# Sequence changes in a minibinder against a Marinobacter phospholipid transport protein

The target is the phospholipid transport system transporter-binding protein from Marinobacter.

Target sequence: MKASVTEEGNRLILGGVVTADNALALRQQGERWLSSRTRGDRLSVDLSAVESASSVLLSLLLCWLREARRMNLTLAVKGASGQLLELSRLNGVSHWLTGPA

Starting minibinder sequence: GLSKKEKVEKVLKEEGLTIEDFYEYAYDKKKGTYDKDKLKKFFKKLAKKYNMDEEDAVFLFAAAYAESSKALNIFIVMRIN

This is the structural model for those sequences.
């Protein structure tokens, strides 16, 4: 199963299925993208093209969100599915995905 | 080489644990969550055995057991909280 990450300036577009096999490379690509961004910019990760929610997807997003905070970047999650939001709620981290930037 | 799960299992086996034994060992009933010190000790061993930093070791574990809510909770304890 495949996933993709596309960089469009301050927008990171994630698509397909994040799996155990592809998650590390996707995490690293997103971390490189974050490191190239300018402080003060409004950044987003768009999940509209993601085909399934999973624990590994949530873990990946939390890594990016935490890394953005460490770099003093503002990163918002867009297009999260209801299933992903519920998984985040059950694990006490929904404010990372739905809170204002 | 070894799969992510096989790497974790080798370290667990050195401790005499299955993955389910590890979850039970690390869980702190008084706090209602996982014991961060026990988790850190395990992830230091995993990181050292496979020559990675501890953040990557925690993520490797979360990826290896991606179907487990317990593994996600451990990831959150270690990386987020």
């Amino acid at each position: 199963m495949k996933a993709s990450v596309t960089e469009e300036g301050n927008r990171l577009i994630l698509g397909g299925v994040v799996t155990a096999d592809n998650a590390l490379a996707l995490r690293q690509q997103g971390e490189r993208w974050l490191s190239s961004r300018t402080r003060g910019d409004r950044l987003s990760v768009d999940l509209s093209a993601v085909e399934s929610a999973s624990s590994v997807l949530l873990s990946l997003l939390l890594c990016w969100l935490r890394e953005a905070r460490r770099m003093n970047l503002t990163l918002a999650v867009k297009g999260a599915s209801g299933q992903l939001l519920e998984l985040s709620r059950l694990n006490g981290v929904s404010h990372w995905l739905t809170g204002p930037a | 080489g070894l799969s992510k799960k096989e790497k974790v299992e080798k370290v667990l086996k050195e401790e005499g644990l299955t993955i389910e034994d590890f979850y039970e060992y690390a869980y702190d009933k008084k706090k209602g969550t996982y014991d961060k010190d026990k988790l850190k000790k395990f992830f230091k061993k995993l990181a050292k055995k496979y020559n990675m930093d501890e953040e990557d070791a925690v993520f490797l574990f979360a990826a290896a057991y991606a179907e487990s809510s317990k593994a996600l909770n451990i990831f959150i304890v270690m990386r987020i909280n």

All structures here are predictions, and every effect on binding is judged from the computed interface rather than measured.

## 1. p.Phe59Met and p.Ile76Lys

The first mutant combines p.Phe59Met in binder helix 4 with p.Ile76Lys in helix 5, and it is predicted to weaken binding relative to the starting design. Originally, Phe59 rests against target Ala23, Leu24, Arg27, Ser59 and Cys63, while Ile76 meets target Asn91 and Val93. The mutant cannot be placed reliably on the target, so its new contacts are unknown.

Methionine trades a rigid ring for a flexible chain, and lysine puts a charge where a hydrocarbon side chain was. Either could be costly, and this pair does not separate them. The starting design remains the running best.

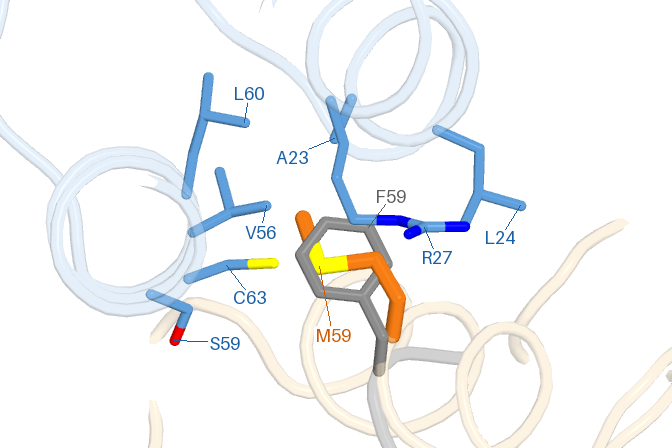
The p.Phe59Met site with target Ala23, Leu24, Arg27, Ser59 and Cys63, showing the old side chain in gray, the new one in orange and target residues in blue. Here and below, any dashes link polar atoms that lie close in one sampled model; the description keeps to bonds found in a majority of the models.

## 2. p.Lys4Glu and p.Ala66Ser

With p.Lys4Glu in binder helix 1 and p.Ala66Ser in the loop between helices 4 and 5, the modelled interface improves. Lys4 only grazes target Ala20 and Asp21, and Glu4 makes similarly faint contact with target Ala20 and Leu24. Ser66 does what Ala66 did, hydrogen bonding through the backbone to target Ser55 and leaning on target Val56.

One replacement reverses a charge and the other adds a hydroxyl, but the contacts change too little to explain the gain or assign it to either. Both are carried forward in the new running best.

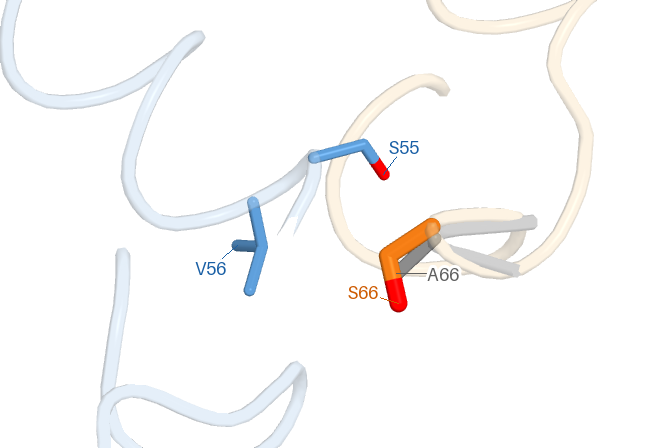
The p.Ala66Ser replacement beside target Ser55 and Val56.

## 3. p.Phe59Ile

The helix 4 replacement p.Phe59Ile underperforms the running best in silico by a wide margin. In the running best, the Phe59 ring lies against target Ala23, Leu24 and Arg27 from one helical stretch and Ser59, Leu60 and Cys63 from another. The isoleucine mutant yields no trustworthy bound arrangement.

Isoleucine is hydrophobic too, but it is smaller and branches close to the backbone. The likely lesson is that this site needs the reach and flat shape of the ring as well as its nonpolar character. Phe59 stays.

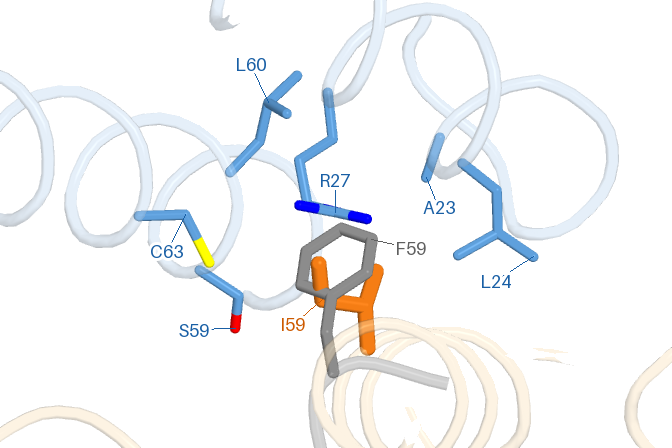
The p.Phe59Ile replacement among target Ala23, Leu24, Arg27, Ser59, Leu60 and Cys63.

## 4. p.Phe59Gln

At the same binder position, p.Phe59Gln is predicted to weaken binding greatly. The placement of this mutant is too uncertain to say what Gln59 touches. Glutamine is fairly long, but it ends in a polar amide that needs hydrogen-bond partners when taken out of water. That is probably a poor match for the surface phenylalanine covers, which includes target Ala23, Leu24 and Leu60. The running best is unchanged.

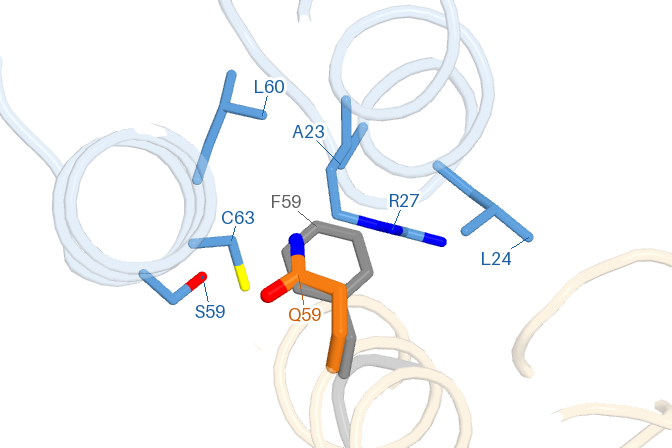
Target Ala23, Leu24, Arg27, Ser59, Leu60 and Cys63 around the binder's p.Phe59Gln replacement.

## 5. p.Glu55Lys

Reversing a charge in binder helix 4 with p.Glu55Lys leaves predicted binding about the same. Glu55 forms a salt bridge with target Arg70, whereas Lys55 loses it and merely brushes target Arg27.

The bridge therefore seems to contribute little. This is common for ion pairs accessible to water, which competes for both partners, and a flexible lysine may also be able to turn away from nearby arginines. With nothing gained, the running best keeps Glu55.

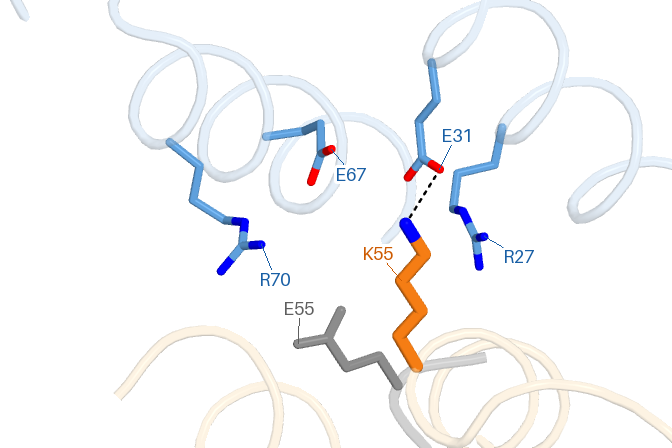
The p.Glu55Lys replacement with target Arg27, Glu31, Glu67 and Arg70.

## 6. p.Arg79Met

In binder helix 5, p.Arg79Met is predicted to strengthen binding greatly. Arg79 makes a backbone hydrogen bond to target Arg66, but it also holds its positive charge near target Arg27, Arg66 and Arg70. Met79 preserves the hydrogen bond and lays its neutral side chain against Arg66.

Relief of charge repulsion is the natural inference, perhaps helped by the new packing. An arginine on a target offers a hydrocarbon stalk as well as a charged tip, and flexible methionine is well suited to lying along it. This mutant becomes the running best.

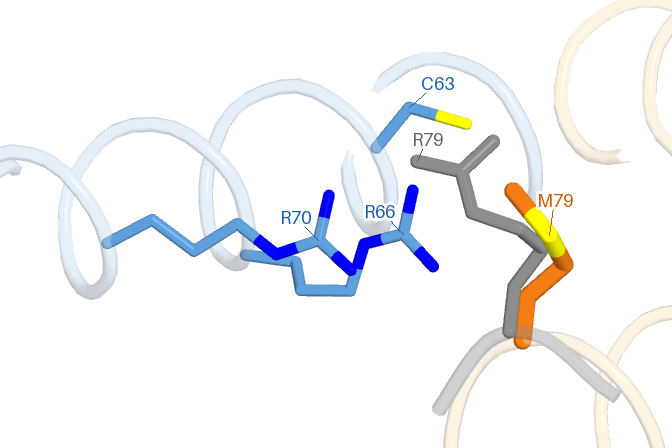
The p.Arg79Met replacement next to target Cys63, Arg66 and Arg70.

## 7. p.Glu4Phe

The mutant carrying p.Glu4Phe in helix 1 outperforms the running best in silico. Glu4 has only a glancing contact with target Ala20, and Phe4 has no consistent contact with the target at all. Elsewhere, binder Leu60 now meets target Leu24 and binder Ile80 meets target Arg66, while binder Ser66 loses its packing against target Val56.

Direct contact does not explain the gain. The phenylalanine may act indirectly, by adjusting how the binder's helices sit, but that is conjecture. Phe4 joins Ser66 and Met79 in the running best.

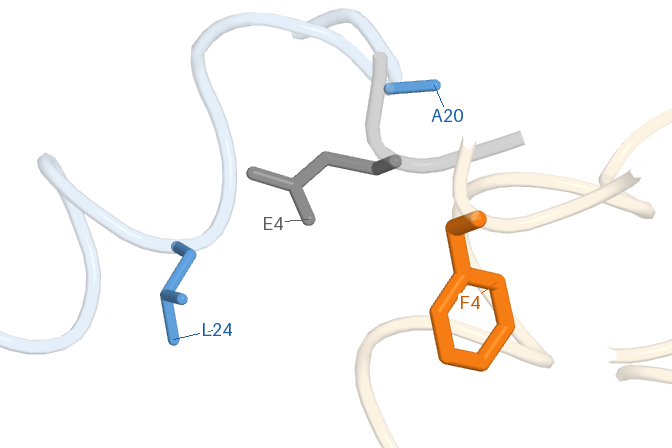
The p.Glu4Phe replacement shown with target Ala20 and Leu24.

## 8. p.Phe75Leu

With p.Phe75Leu in binder helix 5, the mutant is roughly level with the running best in silico. Phe75 lies against target Ser59, Leu62 and Cys63. The smaller Leu75 retains only Ser59, while binder Met79 picks up a contact with target Cys63.

A smaller nonpolar side chain thus appears acceptable here, possibly because the methionine, one helical turn away, covers some of the vacated surface. The replacement offers no advantage and is not carried forward.

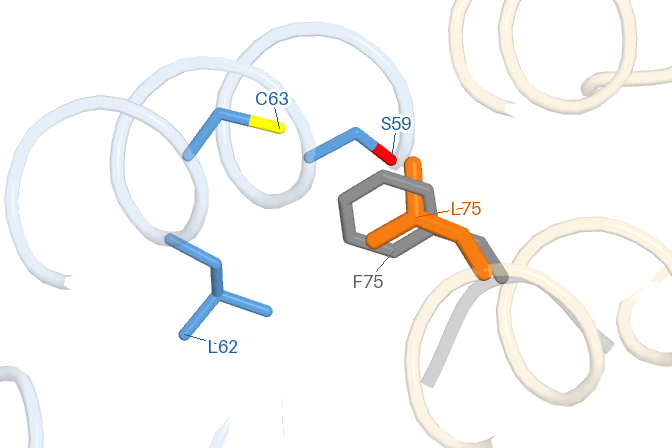
The p.Phe75Leu replacement facing target Ser59, Leu62 and Cys63.

## 9. p.Phe75Tyr

When p.Phe75Tyr adds a hydroxyl to the same ring, the modelled interface deteriorates sharply. Tyr75 keeps the contact with target Ser59 but gives up Leu62 and Cys63. Binder Phe59 also loses touch with target Cys63.

Leucine gives up the same direct contacts with no clear penalty, so their loss alone is an insufficient explanation. More plausibly, the hydroxyl makes the side chain too long or too polar for this spot and disturbs the neighbouring packing. The running best retains Phe75.

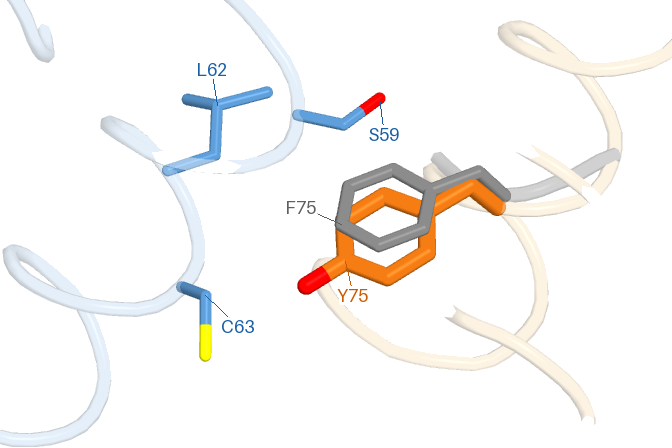
Target Ser59, Leu62 and Cys63 beside the binder's p.Phe75Tyr replacement.

## 10. p.Met79Tyr

Further along helix 5, p.Met79Tyr is predicted to weaken binding. Like Met79, Tyr79 rests against target Arg66 and makes the backbone hydrogen bond to it. It even adds a contact with target Cys63.

These contacts do not account for the decline. A bulky, rigid ring may fit less comfortably than an adaptable methionine, which would mean that shape matters here as well as the absence of positive charge. Met79 is kept.

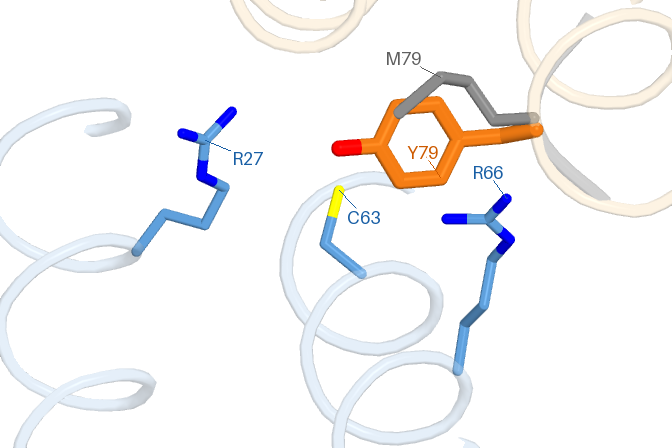
The p.Met79Tyr replacement with target Arg27, Cys63 and Arg66.

## 11. p.Phe75Arg

The helix 5 replacement p.Phe75Arg underperforms severely in silico. In place of the ring's packing against target Ser59, Leu62 and Cys63, Arg75 hydrogen bonds to Ser59 and brings its positive charge close to target Arg66.

The changes spread to its neighbours. Binder Met79 gains a contact with target Leu62 but loses its backbone hydrogen bond to Arg66, binder Phe59 parts from target Leu60, and binder Ile80 parts from target Leu62. The new hydrogen bond apparently cannot pay for charge repulsion and disrupted nonpolar packing. The running best stands.

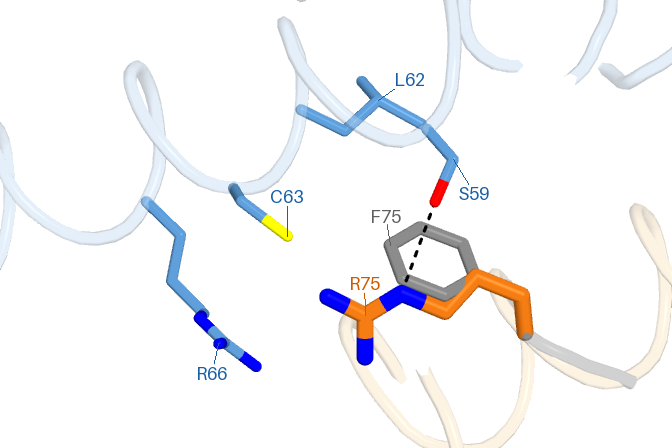
The p.Phe75Arg replacement near target Ser59, Leu62, Cys63 and Arg66.

## 12. p.Ile80Leu

Near the binder's C terminus in helix 5, p.Ile80Leu makes no appreciable difference to predicted binding. Both Ile80 and Leu80 nestle against target Leu62, Arg66 and Trp96. The two side chains are isomers of similar volume and hydrophobicity, and this patch seems indifferent to where the branch falls. Ile80 remains in the running best.

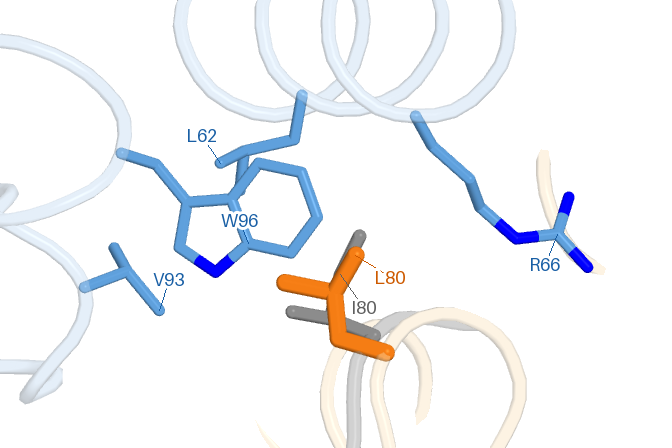
The p.Ile80Leu replacement among target Leu62, Arg66, Val93 and Trp96.

## 13. p.Phe59Asp

Back in binder helix 4, p.Phe59Asp causes the modelled interface to deteriorate greatly. Asp59 sits against target Arg27 and forms a salt bridge with it, but the ring's contacts with target Ala23, Leu24, Ser59, Leu60 and Cys63 all disappear.

A nearby arginine can make an acidic side chain look attractive. Here, though, the ion pair seems a poor exchange for a broad area of packing that the short, charged aspartate cannot cover. The replacement is dropped.

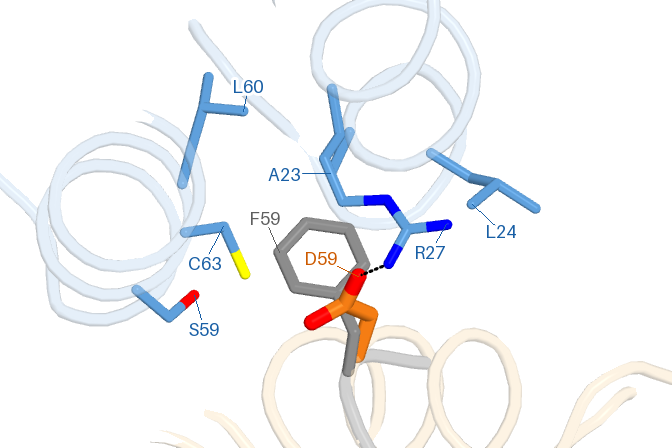
The p.Phe59Asp replacement with target Ala23, Leu24, Arg27, Ser59, Leu60 and Cys63.

## 14. p.Ile76Arg

Introducing p.Ile76Arg into binder helix 5 is predicted to weaken binding. Ile76 touches target Asn91 and Val93, while Arg76 holds on to Val93 alone. A compact hydrocarbon side chain probably suits this spot better than a long, charged one.

This agrees with the decline of mutant 1, which has lysine here, although that mutant also alters binder Phe59. The running best keeps Ile76.

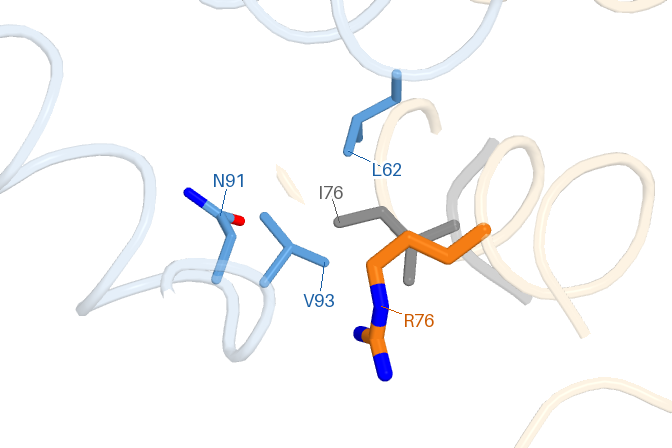
The p.Ile76Arg replacement alongside target Leu62, Asn91 and Val93.

## 15. p.Ser66Ala

The loop replacement p.Ser66Ala restores the binder's starting residue and performs about as well as the running best in silico. Serine and alanine both make the backbone hydrogen bond to target Ser55, so that bond does not need the binder's hydroxyl.

This hints that the gain in mutant 2 owes more to position 4, but the binder has since changed elsewhere, so the comparison is imperfect. Ser66 is retained.

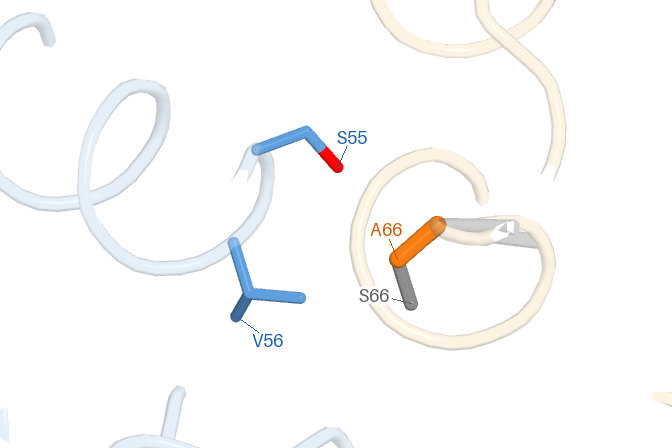
Target Ser55 and Val56 next to the binder's p.Ser66Ala replacement.

## 16. p.Glu55Asp and p.Phe59Glu

Together, the helix 4 replacements p.Glu55Asp and p.Phe59Glu heavily underperform the running best in silico. Asp55 keeps the salt bridges that Glu55 now makes with target Arg66 and Arg70. Glu59 touches target Arg27 and Cys63 and forms a salt bridge with Arg27, but leaves target Ala23, Leu24, Ser59 and Leu60 behind.

The pair does not isolate either replacement. Still, the lost packing and the similar result with p.Phe59Asp alone make position 59 the likelier cause. Neither is carried forward.

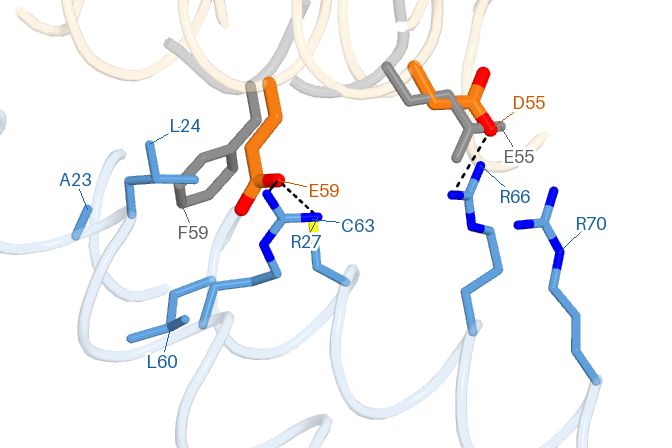
The p.Phe59Glu and p.Glu55Asp replacements with target Ala23, Leu24, Arg27, Leu60, Cys63, Arg66 and Arg70.

## The overall best design

The best design is mutant 7, which differs from the start by p.Lys4Phe, p.Ala66Ser and p.Arg79Met. It far outperforms the starting design in silico, and its interface is predicted with confidence.

Final sequence: GLSFKEKVEKVLKEEGLTIEDFYEYAYDKKKGTYDKDKLKKFFKKLAKKYNMDEEDAVFLFAAAYSESSKALNIFIVMMIN

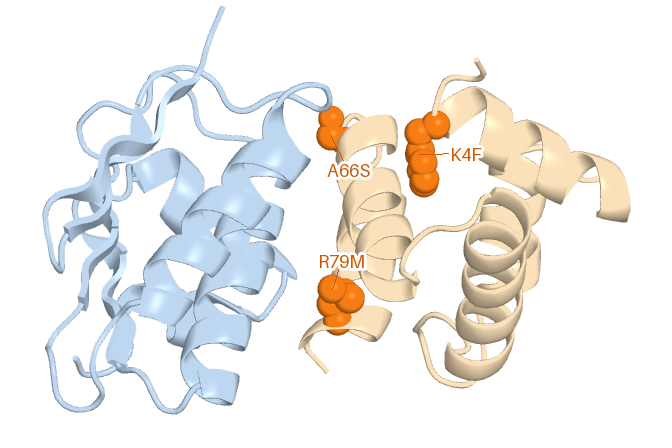
The whole final complex, with the target in pale blue, the binder in pale orange and the side chains that differ from the start as orange spheres.

## What this target wants from a binder

The predictions favor a nonpolar face on binder helices 4 and 5, built around Phe59. Its ring spans target Ala23, Leu24, Arg27, Ser59, Leu60 and Cys63, and every mutant lacking it fares worse, even when a salt bridge appears in exchange. Binder Leu60 extends this face onto target Leu24, Ala63 onto target Ala20 and Val56, and Leu72 onto target Asn91.

On helix 5, the models favor phenylalanine or leucine at position 75, isoleucine at 76, and isoleucine or leucine at 80. At binder position 79, near the target's cluster of arginines, neutral and flexible methionine does better than tyrosine and far better than arginine.

Other positions look more forgiving. Binder Glu55 pairs with target Arg66 and Arg70, yet lysine is tolerated there in an earlier background. Binder Asp56 pairs with target Arg27, but its importance is untested. The loop's backbone hydrogen bond to target Ser55 forms with either serine or alanine at binder position 66, and Phe4 is favored for reasons the contacts leave unclear.

The predictions argue against polar, acidic or smaller branched side chains at binder position 59, against tyrosine at 75, and against positive charge at 75, 76 or 79.